# Changing an antibody against an Alphabaculovirus HEPN domain-containing protein

Target, the HEPN domain-containing protein from Alphabaculovirus: MNSVTEALQLARQFEAARLYVKAAACYNLAIHFLTLLKSKKLAIPLMIMCDEKILHCVRERNRVIKLNKQIVLKKYVLLK

Starting antibody Fv, numbered sequentially along each chain: VH: QVQLQESGPGLVKPSETLSLTCTVSGFDLSYTIVHWVRQAPGKGLEWLGVIFGEGTAVYNTPFTSRLTISVDTSKNQFSLKLSSVTAADTAVYYCARLAFSDEDHWGQGTLVTVSS VL: EIVLTQSPDFQSVTPKEKVTITCRASQSSKNGLHWYQQKPDQSPKLLIKHPSTRASGIPSRFSGSGSGTDFTLTINSLEAEDAATYYCQQYNKNSLTFGQGTKLEIK

The two are predicted to dock like this:
Amino acid sequence: MNSVTEALQLARQFEAARLYVKAAACYNLAIHFLTLLKSKKLAIPLMIMCDEKILHCVRERNRVIKLNKQIVLKKYVLLK
Amino acid sequence: QVQLQESGPGLVKPSETLSLTCTVSGFDLSYTIVHWVRQAPGKGLEWLGVIFGEGTAVYNTPFTSRLTISVDTSKNQFSLKLSSVTAADTAVYYCARLAFSDEDHWGQGTLVTVSS
Amino acid sequence: EIVLTQSPDFQSVTPKEKVTITCRASQSSKNGLHWYQQKPDQSPKLLIKHPSTRASGIPSRFSGSGSGTDFTLTINSLEAEDAATYYCQQYNKNSLTFGQGTKLEIK
Repeated sequence: MNSVTEALQLARQFEAARLYVKAAACYNLAIHFLTLLKSKKLAIPLMIMCDEKILHCVRERNRVIKLNKQIVLKKYVLLK
Repeated sequence: QVQLQESGPGLVKPSETLSLTCTVSGFDLSYTIVHWVRQAPGKGLEWLGVIFGEGTAVYNTPFTSRLTISVDTSKNQFSLKLSSVTAADTAVYYCARLAFSDEDHWGQGTLVTVSS
Repeated sequence: EIVLTQSPDFQSVTPKEKVTITCRASQSSKNGLHWYQQKPDQSPKLLIKHPSTRASGIPSRFSGSGSGTDFTLTINSLEAEDAATYYCQQYNKNSLTFGQGTKLEIK
């Protein structure tokens, strides 16, 4: 669906700009749209592909959250 | 790493309910799809049904009246109940995550014998 | 309902020979046909997906081909460890179907 593709494109753009909180929000948005798509009771292989994509988004969201923690820690050290 | 493991009693009496549990690790169950497949001794693989993490299940047509598949995300468990069993239900029962573009993950299987 | 018919049901083969197993589907499914290997007392193992992509760790002697309703698994130079039962598998809208299996034995 176009909404999932747009959310993932934005997530990658924000990640490239090191805006990790916004990237995580875009991954959450992609998960939301994929979950809505699943609620339409798609054919089994499409439901499987949705869940595979959701798991990928969850892993990518968690990864960028960890990257954000590293930036927050670096800013704290530099301000001392 | 994804792991699935079946458990339950190995012997069930005719007309009773066969009850199995699949314990899953390495995945968020809300987004995990679990299939149940069985194999009678010396026979081929038979798909029983699938459950999605939100609890929606789809059953193979011959089993729609007897089969219930459910999920308990708080226990990381999927369950299978097959009612009114006969000797024809004797089989090795597998739970599996069957992927479309990722890798499959299968449990080891558990033999259930239906016998007086 | 999709019915998958494999051929042959059984084949006894000599090592190093080329083996061909066919799967005929009652309805077309270009992207959902897979091949599984099952050795005695083991869980099935995915060999080929979509219908020509080898799964991770599968030797290059295994290959899949076909489209529409006719699909083929080929083992180019059979090895002793390839003695197993092979299944094709297909998705349809509301179900998943396995073929009846093809048992390979080593002469």

All structures and binding effects here are predictions rather than measurements, and they may be mistaken.

## Trial 1

The parent, meaning the best design so far, is initially the starting antibody. Heavy-chain D102F replaces an aspartate lying against the like-charged target E52, and light-chain N94I an asparagine grazing target I44. Is this variant worse at binding than the parent?

Yes, it is predicted to be far worse, and both changes are dropped. No reliable bound structure emerges, so contacts cannot explain the loss or assign it to either change.

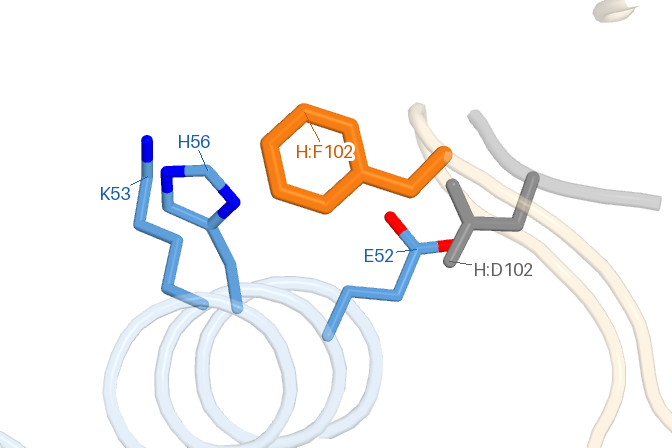
Heavy-chain D102F with target E52, K53 and H56, showing the old side chain in gray, the new in orange and target residues in blue. These views use one predicted model apiece and draw its polar contacts as dashes; the description keeps to bonds found in a majority of the models.

## Trial 2

Heavy-chain S101 hydrogen-bonds to target E52 through backbone and side chain. Light-chain K93 rests on target A43 and shares a backbone hydrogen bond with target I44. Does the S101N, K93I variant lose affinity?

No, predicted affinity is preserved, but without a gain the parent stays. N101 retains only the backbone bond, while I93 keeps both contacts, probably because neither needs lysine's charge.

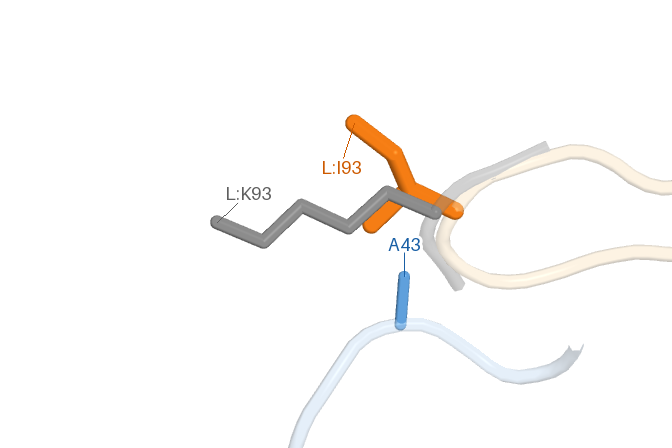
Light-chain K93I with target A43.

## Trial 3

Heavy-chain L98 brushes target I48, and light-chain S95 brushes target I44. Would L98D with S95T make the antibody bind any differently?

Yes, modelled binding is weaker, and the pair is discarded. The antibody cannot be placed confidently. A charge beside hydrophobic I48 may be costly, but the two effects are not separated.

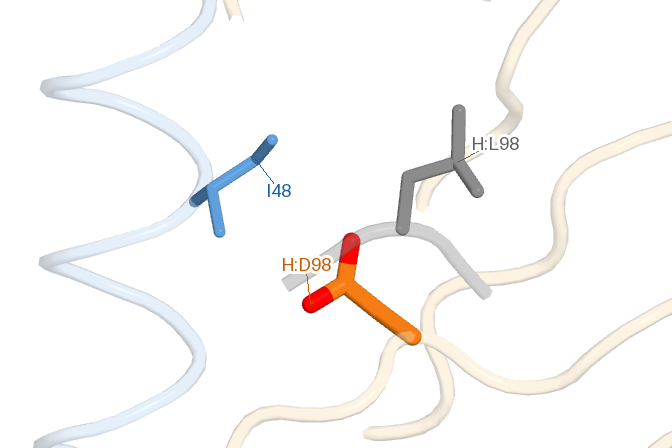
Heavy-chain L98D with target I48.

## Trial 4

Heavy-chain D28 makes no lasting contact with the target. How does D28N alter recognition?

Computed recognition is unchanged, so the parent stands. Asparagine makes no lasting contact either, suggesting that this charge matters little.

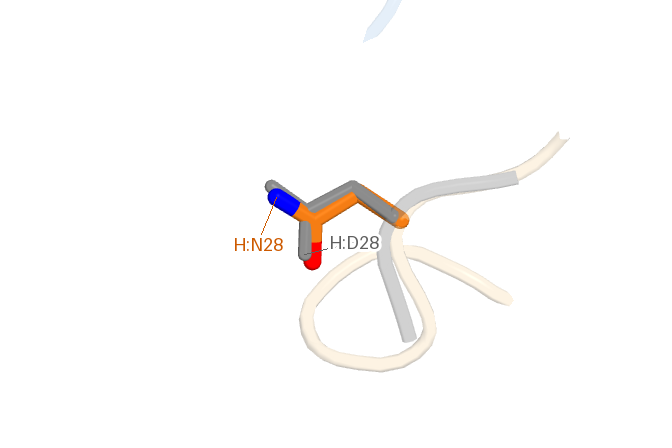
Heavy-chain D28N, with no target residue near enough to draw.

## Trial 5

Light-chain S95N replaces the serine that grazes target I44. How does it change affinity?

Affinity is expected to stay level, and the change is not kept. Asparagine touches I44 just as lightly, while heavy-chain Y31 loses contact with target L55. Position 95 seems peripheral.

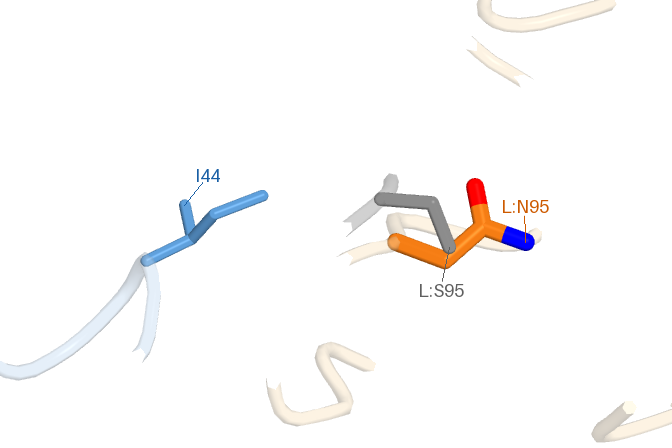
Light-chain S95N with target I44.

## Trial 6

Heavy-chain T56 lies against target K41, and heavy-chain D102 against target E52. Is the T56D, D102Y variant worse at binding than the parent?

No, they are predicted to be comparable, and the parent remains. D56 still meets K41, while Y102 rests on E52 and adds a backbone hydrogen bond to it. Heavy-chain Y31 trades target L55 for target I31. The charges look better matched, yet bring no evident net benefit.

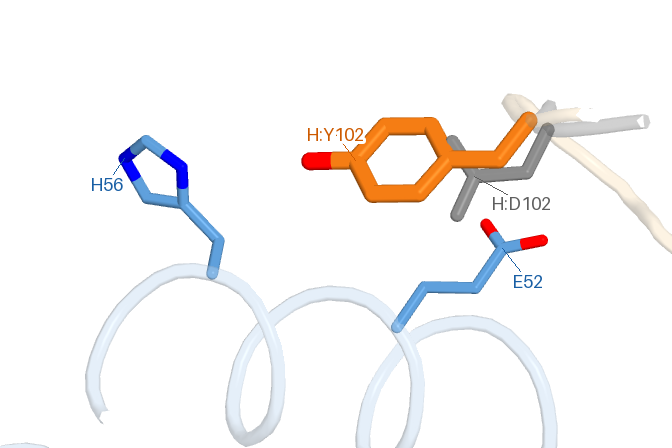
Heavy-chain D102Y with target E52 and H56.

## Trial 7

Heavy-chain E54 forms a salt bridge with target K38, and heavy-chain T56 contacts target K41. Does the E54K, T56D variant lose affinity?

No, computed affinity holds, though neither change is adopted. Both positions lose steady contact with the target. These contacts may be worth little, as is common where water competes for charged groups.

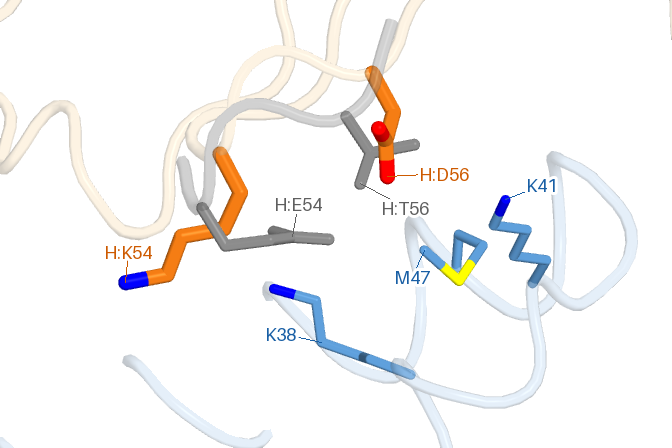
Heavy-chain E54K and T56D with target K38, K41 and M47.

## Trial 8

Heavy-chain F100 presses against target P45 and M49 and makes a backbone hydrogen bond to target E52. Heavy-chain S101 bonds to E52 through backbone and side chain. Would F100L with S101L bind any differently from the parent?

Yes, it is predicted to bind more strongly and becomes the parent. L100 contacts target P45 and I48, while L101 covers target M49, E52 and K53. Both backbone bonds survive. The leucines probably spread nonpolar contact along the target helix, outweighing the lost serine bond, although neither can be credited alone.

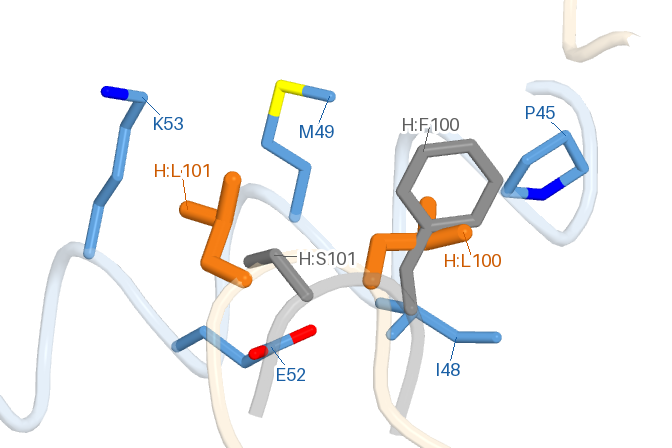
Heavy-chain F100L and S101L with target P45, I48, M49, E52 and K53.

## Trial 9

Heavy-chain D102 now makes a backbone hydrogen bond to target E52 while lying against it. Light-chain L33 has no stable target contact. How do D102L and L33I alter recognition?

Modelled recognition is unchanged, and the parent is retained. L102 keeps the bond and the packing, while light-chain Y91 loses target I44. Removing the like charge again shows no net benefit, so the repulsion may be mild.

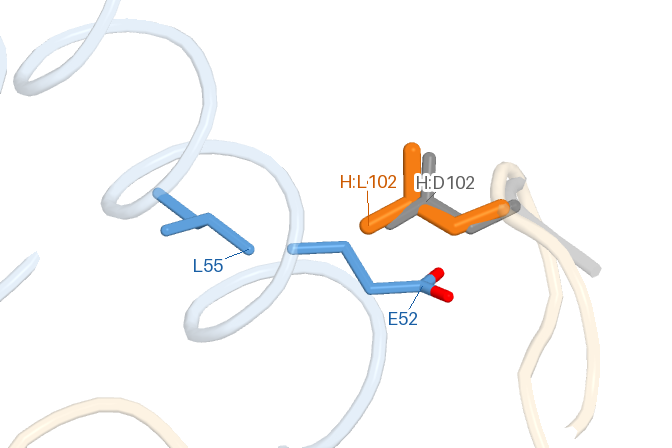
Heavy-chain D102L with target E52 and L55.

## Trial 10

Heavy-chain I33 sits against target I48 and D51. How does I33N change affinity?

Predicted affinity rises greatly, and I33N joins the two leucines in the parent. N33 keeps I48 but no longer presses on D51. Heavy-chain F52 gains target K38 and I48, heavy-chain T56 gains target M47, and light-chain Y91 loses target I44. Replacing a branched, nonpolar side chain beside a carboxylate plausibly relieves a poor match and lets the neighbouring loop settle closer.

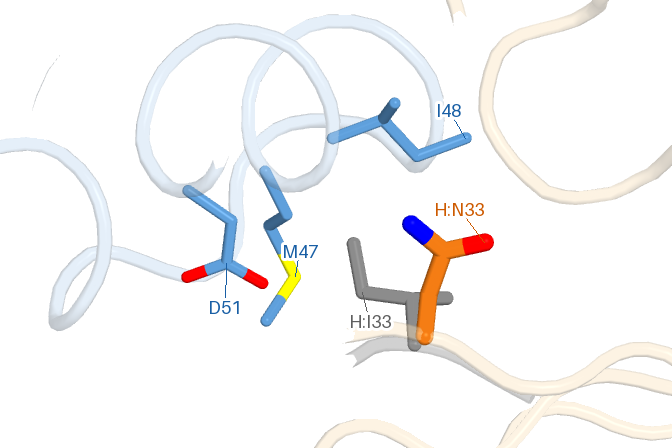
Heavy-chain I33N with target M47, I48 and D51.

## Trial 11

Heavy-chain V58 contacts target I44. Is the V58W variant worse at binding than the parent?

No, the two are comparable in the prediction, so valine stays. Tryptophan reaches target K41 and M47 as well as I44, and heavy-chain F27 gains target L55, but heavy-chain F52 loses target K38. The extra bulk may redistribute packing without improving the fit.

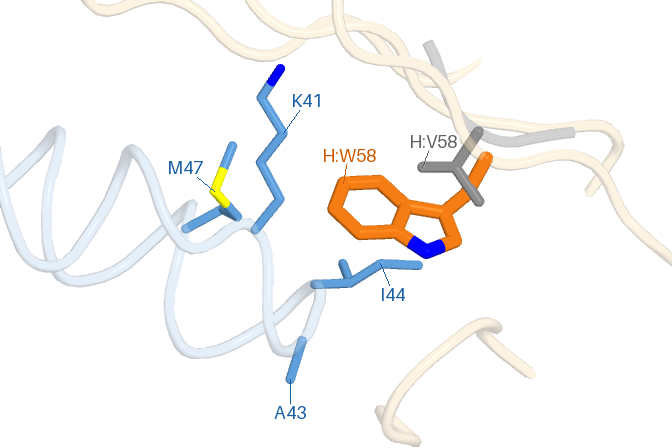
Heavy-chain V58W with target K41, A43, I44 and M47.

## Trial 12

Heavy-chain S30 skims target K38, and light-chain N92 skims target I44 and P45. Does the S30T, N92G variant lose affinity?

No, affinity is expected to hold, leaving the parent in place. T30 lightly touches target K38 and D51, and G92 only P45. Heavy-chain F52 and light-chain Y91 both pick up I44. The changed positions are probably too marginal to matter much.

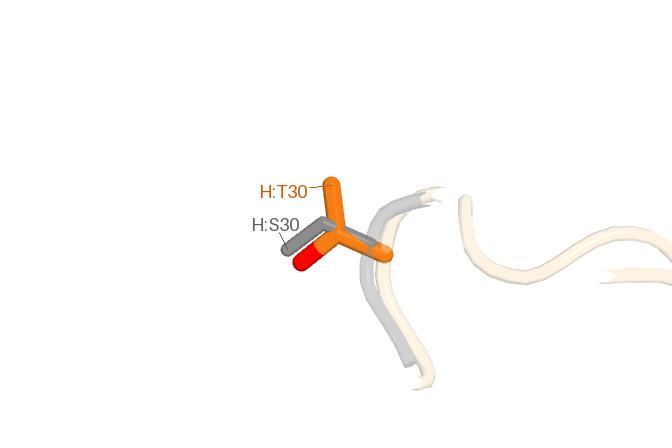
Heavy-chain S30T, with no target residue near enough to draw.

## Trial 13

Heavy-chain F52 nestles against target K38, M47 and I48. Would F52Y leave the antibody binding any differently?

Yes, it is predicted to bind more weakly, so phenylalanine stays. Tyrosine keeps only M47. Heavy-chain T56 loses M47 and its hydrogen bond to target K41, and heavy-chain L101 loses target K53.

New contacts do not compensate: heavy-chain N33 hydrogen-bonds to target D51, heavy-chain Y31 meets target V58, and light-chain Y91 regains target I44. The added hydroxyl probably fits poorly in this snug site and shifts the surrounding loops.

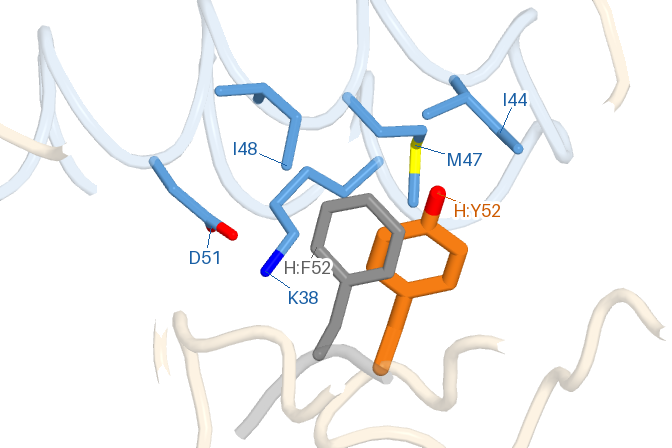
Heavy-chain F52Y with target K38, I44, M47, I48 and D51.

## Trial 14

Heavy-chain V58 rests on target I44, and light-chain N31 on target P45. How do V58I and N31D alter recognition?

Computed recognition stays the same, as does the parent. Each new residue keeps its predecessor's contact, probably because the shapes are similar.

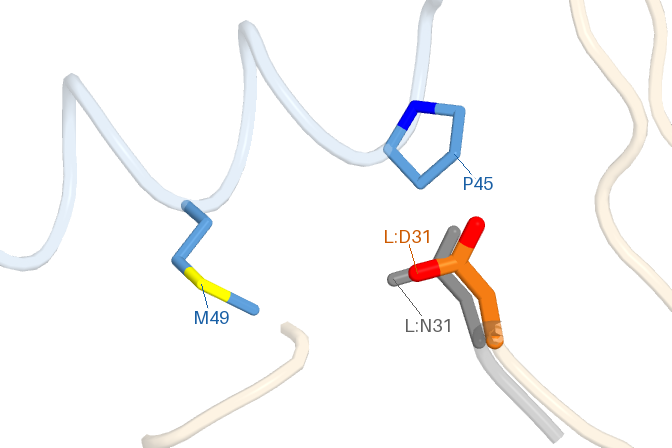
Light-chain N31D with target P45 and M49.

## Trial 15

Light-chain N94 only just reaches target I44. How does N94D change affinity?

It leaves predicted affinity about the same and is not carried forward. Aspartate also grazes I44, while heavy-chain N33 loses target I48. So slight a contact may leave the new charge exposed to water, where it costs little.

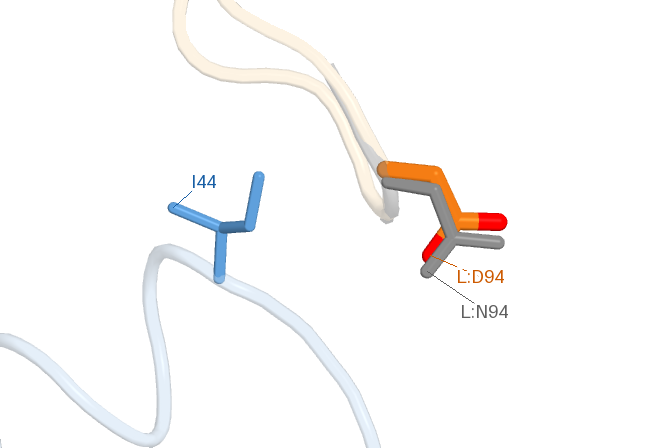
Light-chain N94D with target I44.

## Trial 16

Light-chain Y91 lies against target P45 and I48, and light-chain N92 brushes target I44 and P45. Is the Y91F, N92D variant worse at binding than the parent?

No, modelled binding is comparable, and the parent continues. Both positions keep their contacts, suggesting that the ring at 91 does the packing without needing its hydroxyl.

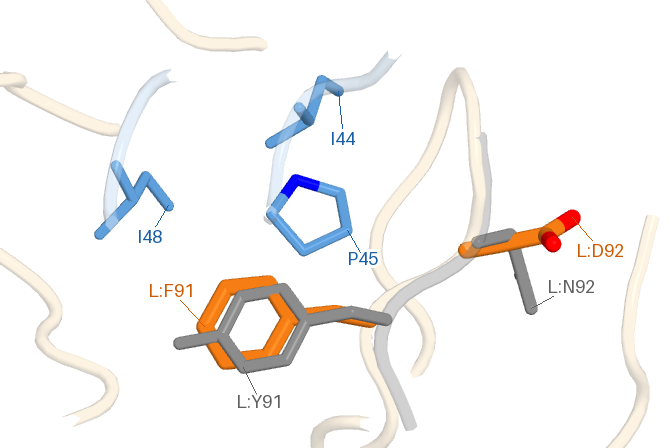
Light-chain Y91F and N92D with target I44, P45 and I48.

## Trial 17

Heavy-chain L101 covers target E52 and K53, with a backbone hydrogen bond to E52. Light-chain Y91 covers target P45 and I48. Does the L101R, Y91S variant lose affinity?

Yes, predicted affinity falls sharply, and both changes are rejected. R101 keeps only the backbone bond, forming no salt bridge with E52, and S91 keeps only P45. Heavy-chain F52 loses target K38, while heavy-chain T56 loses target M47 and its hydrogen bond to target K41. Lost packing is the likely cause, though each change's share is unknown.

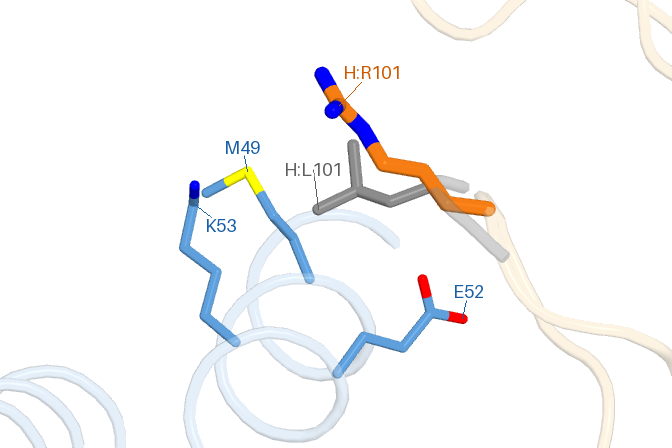
Heavy-chain L101R with target M49, E52 and K53.

## What this target wants from a binder

The best design carries heavy-chain I33N, F100L and S101L and is predicted to bind far better than the starting antibody, with moderate confidence in its modelled interface.

Its sequence: VH: QVQLQESGPGLVKPSETLSLTCTVSGFDLSYTNVHWVRQAPGKGLEWLGVIFGEGTAVYNTPFTSRLTISVDTSKNQFSLKLSSVTAADTAVYYCARLALLDEDHWGQGTLVTVSS VL: EIVLTQSPDFQSVTPKEKVTITCRASQSSKNGLHWYQQKPDQSPKLLIKHPSTRASGIPSRFSGSGSGTDFTLTINSLEAEDAATYYCQQYNKNSLTFGQGTKLEIK

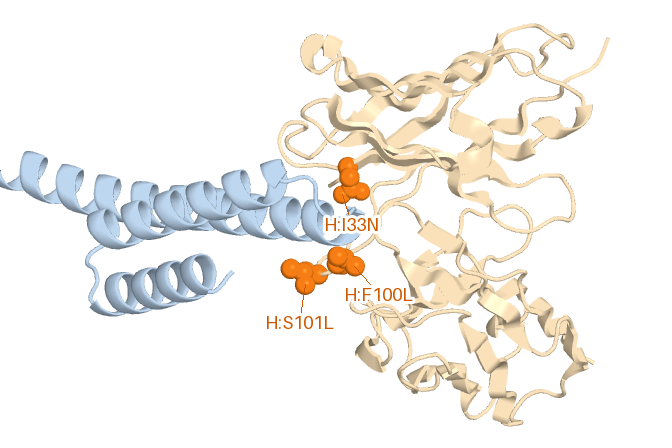
The whole final complex, with the target in pale blue, the antibody in pale orange and side chains that differ from the start as orange spheres.

The predictions favor nonpolar cover for the target's helical patch of I44, P45, M47, I48 and M49. Heavy-chain W47, V50 and V58 surround I44, heavy-chain F52 meets M47 and I48, and light-chain Y91 meets P45 and I48. They favor phenylalanine over tyrosine at heavy-chain 52, while either ring serves at light-chain 91.

They also favor paired leucines at heavy-chain 100 and 101, and polar asparagine over isoleucine at heavy-chain 33, near target D51. Backbone hydrogen bonds tie heavy-chain 100 to 102 to target E52, and light-chain 93 to target I44, and these persist with different side chains.

Adjusting charges around the rim or adding bulk at heavy-chain 58 brings no predicted gain. The predictions argue against heavy-chain F52Y and against three pairs whose members are not tested alone: heavy-chain D102F with light-chain N94I, heavy-chain L98D with light-chain S95T, and heavy-chain L101R with light-chain Y91S, which trades packing side chains for a charged one and a small polar one.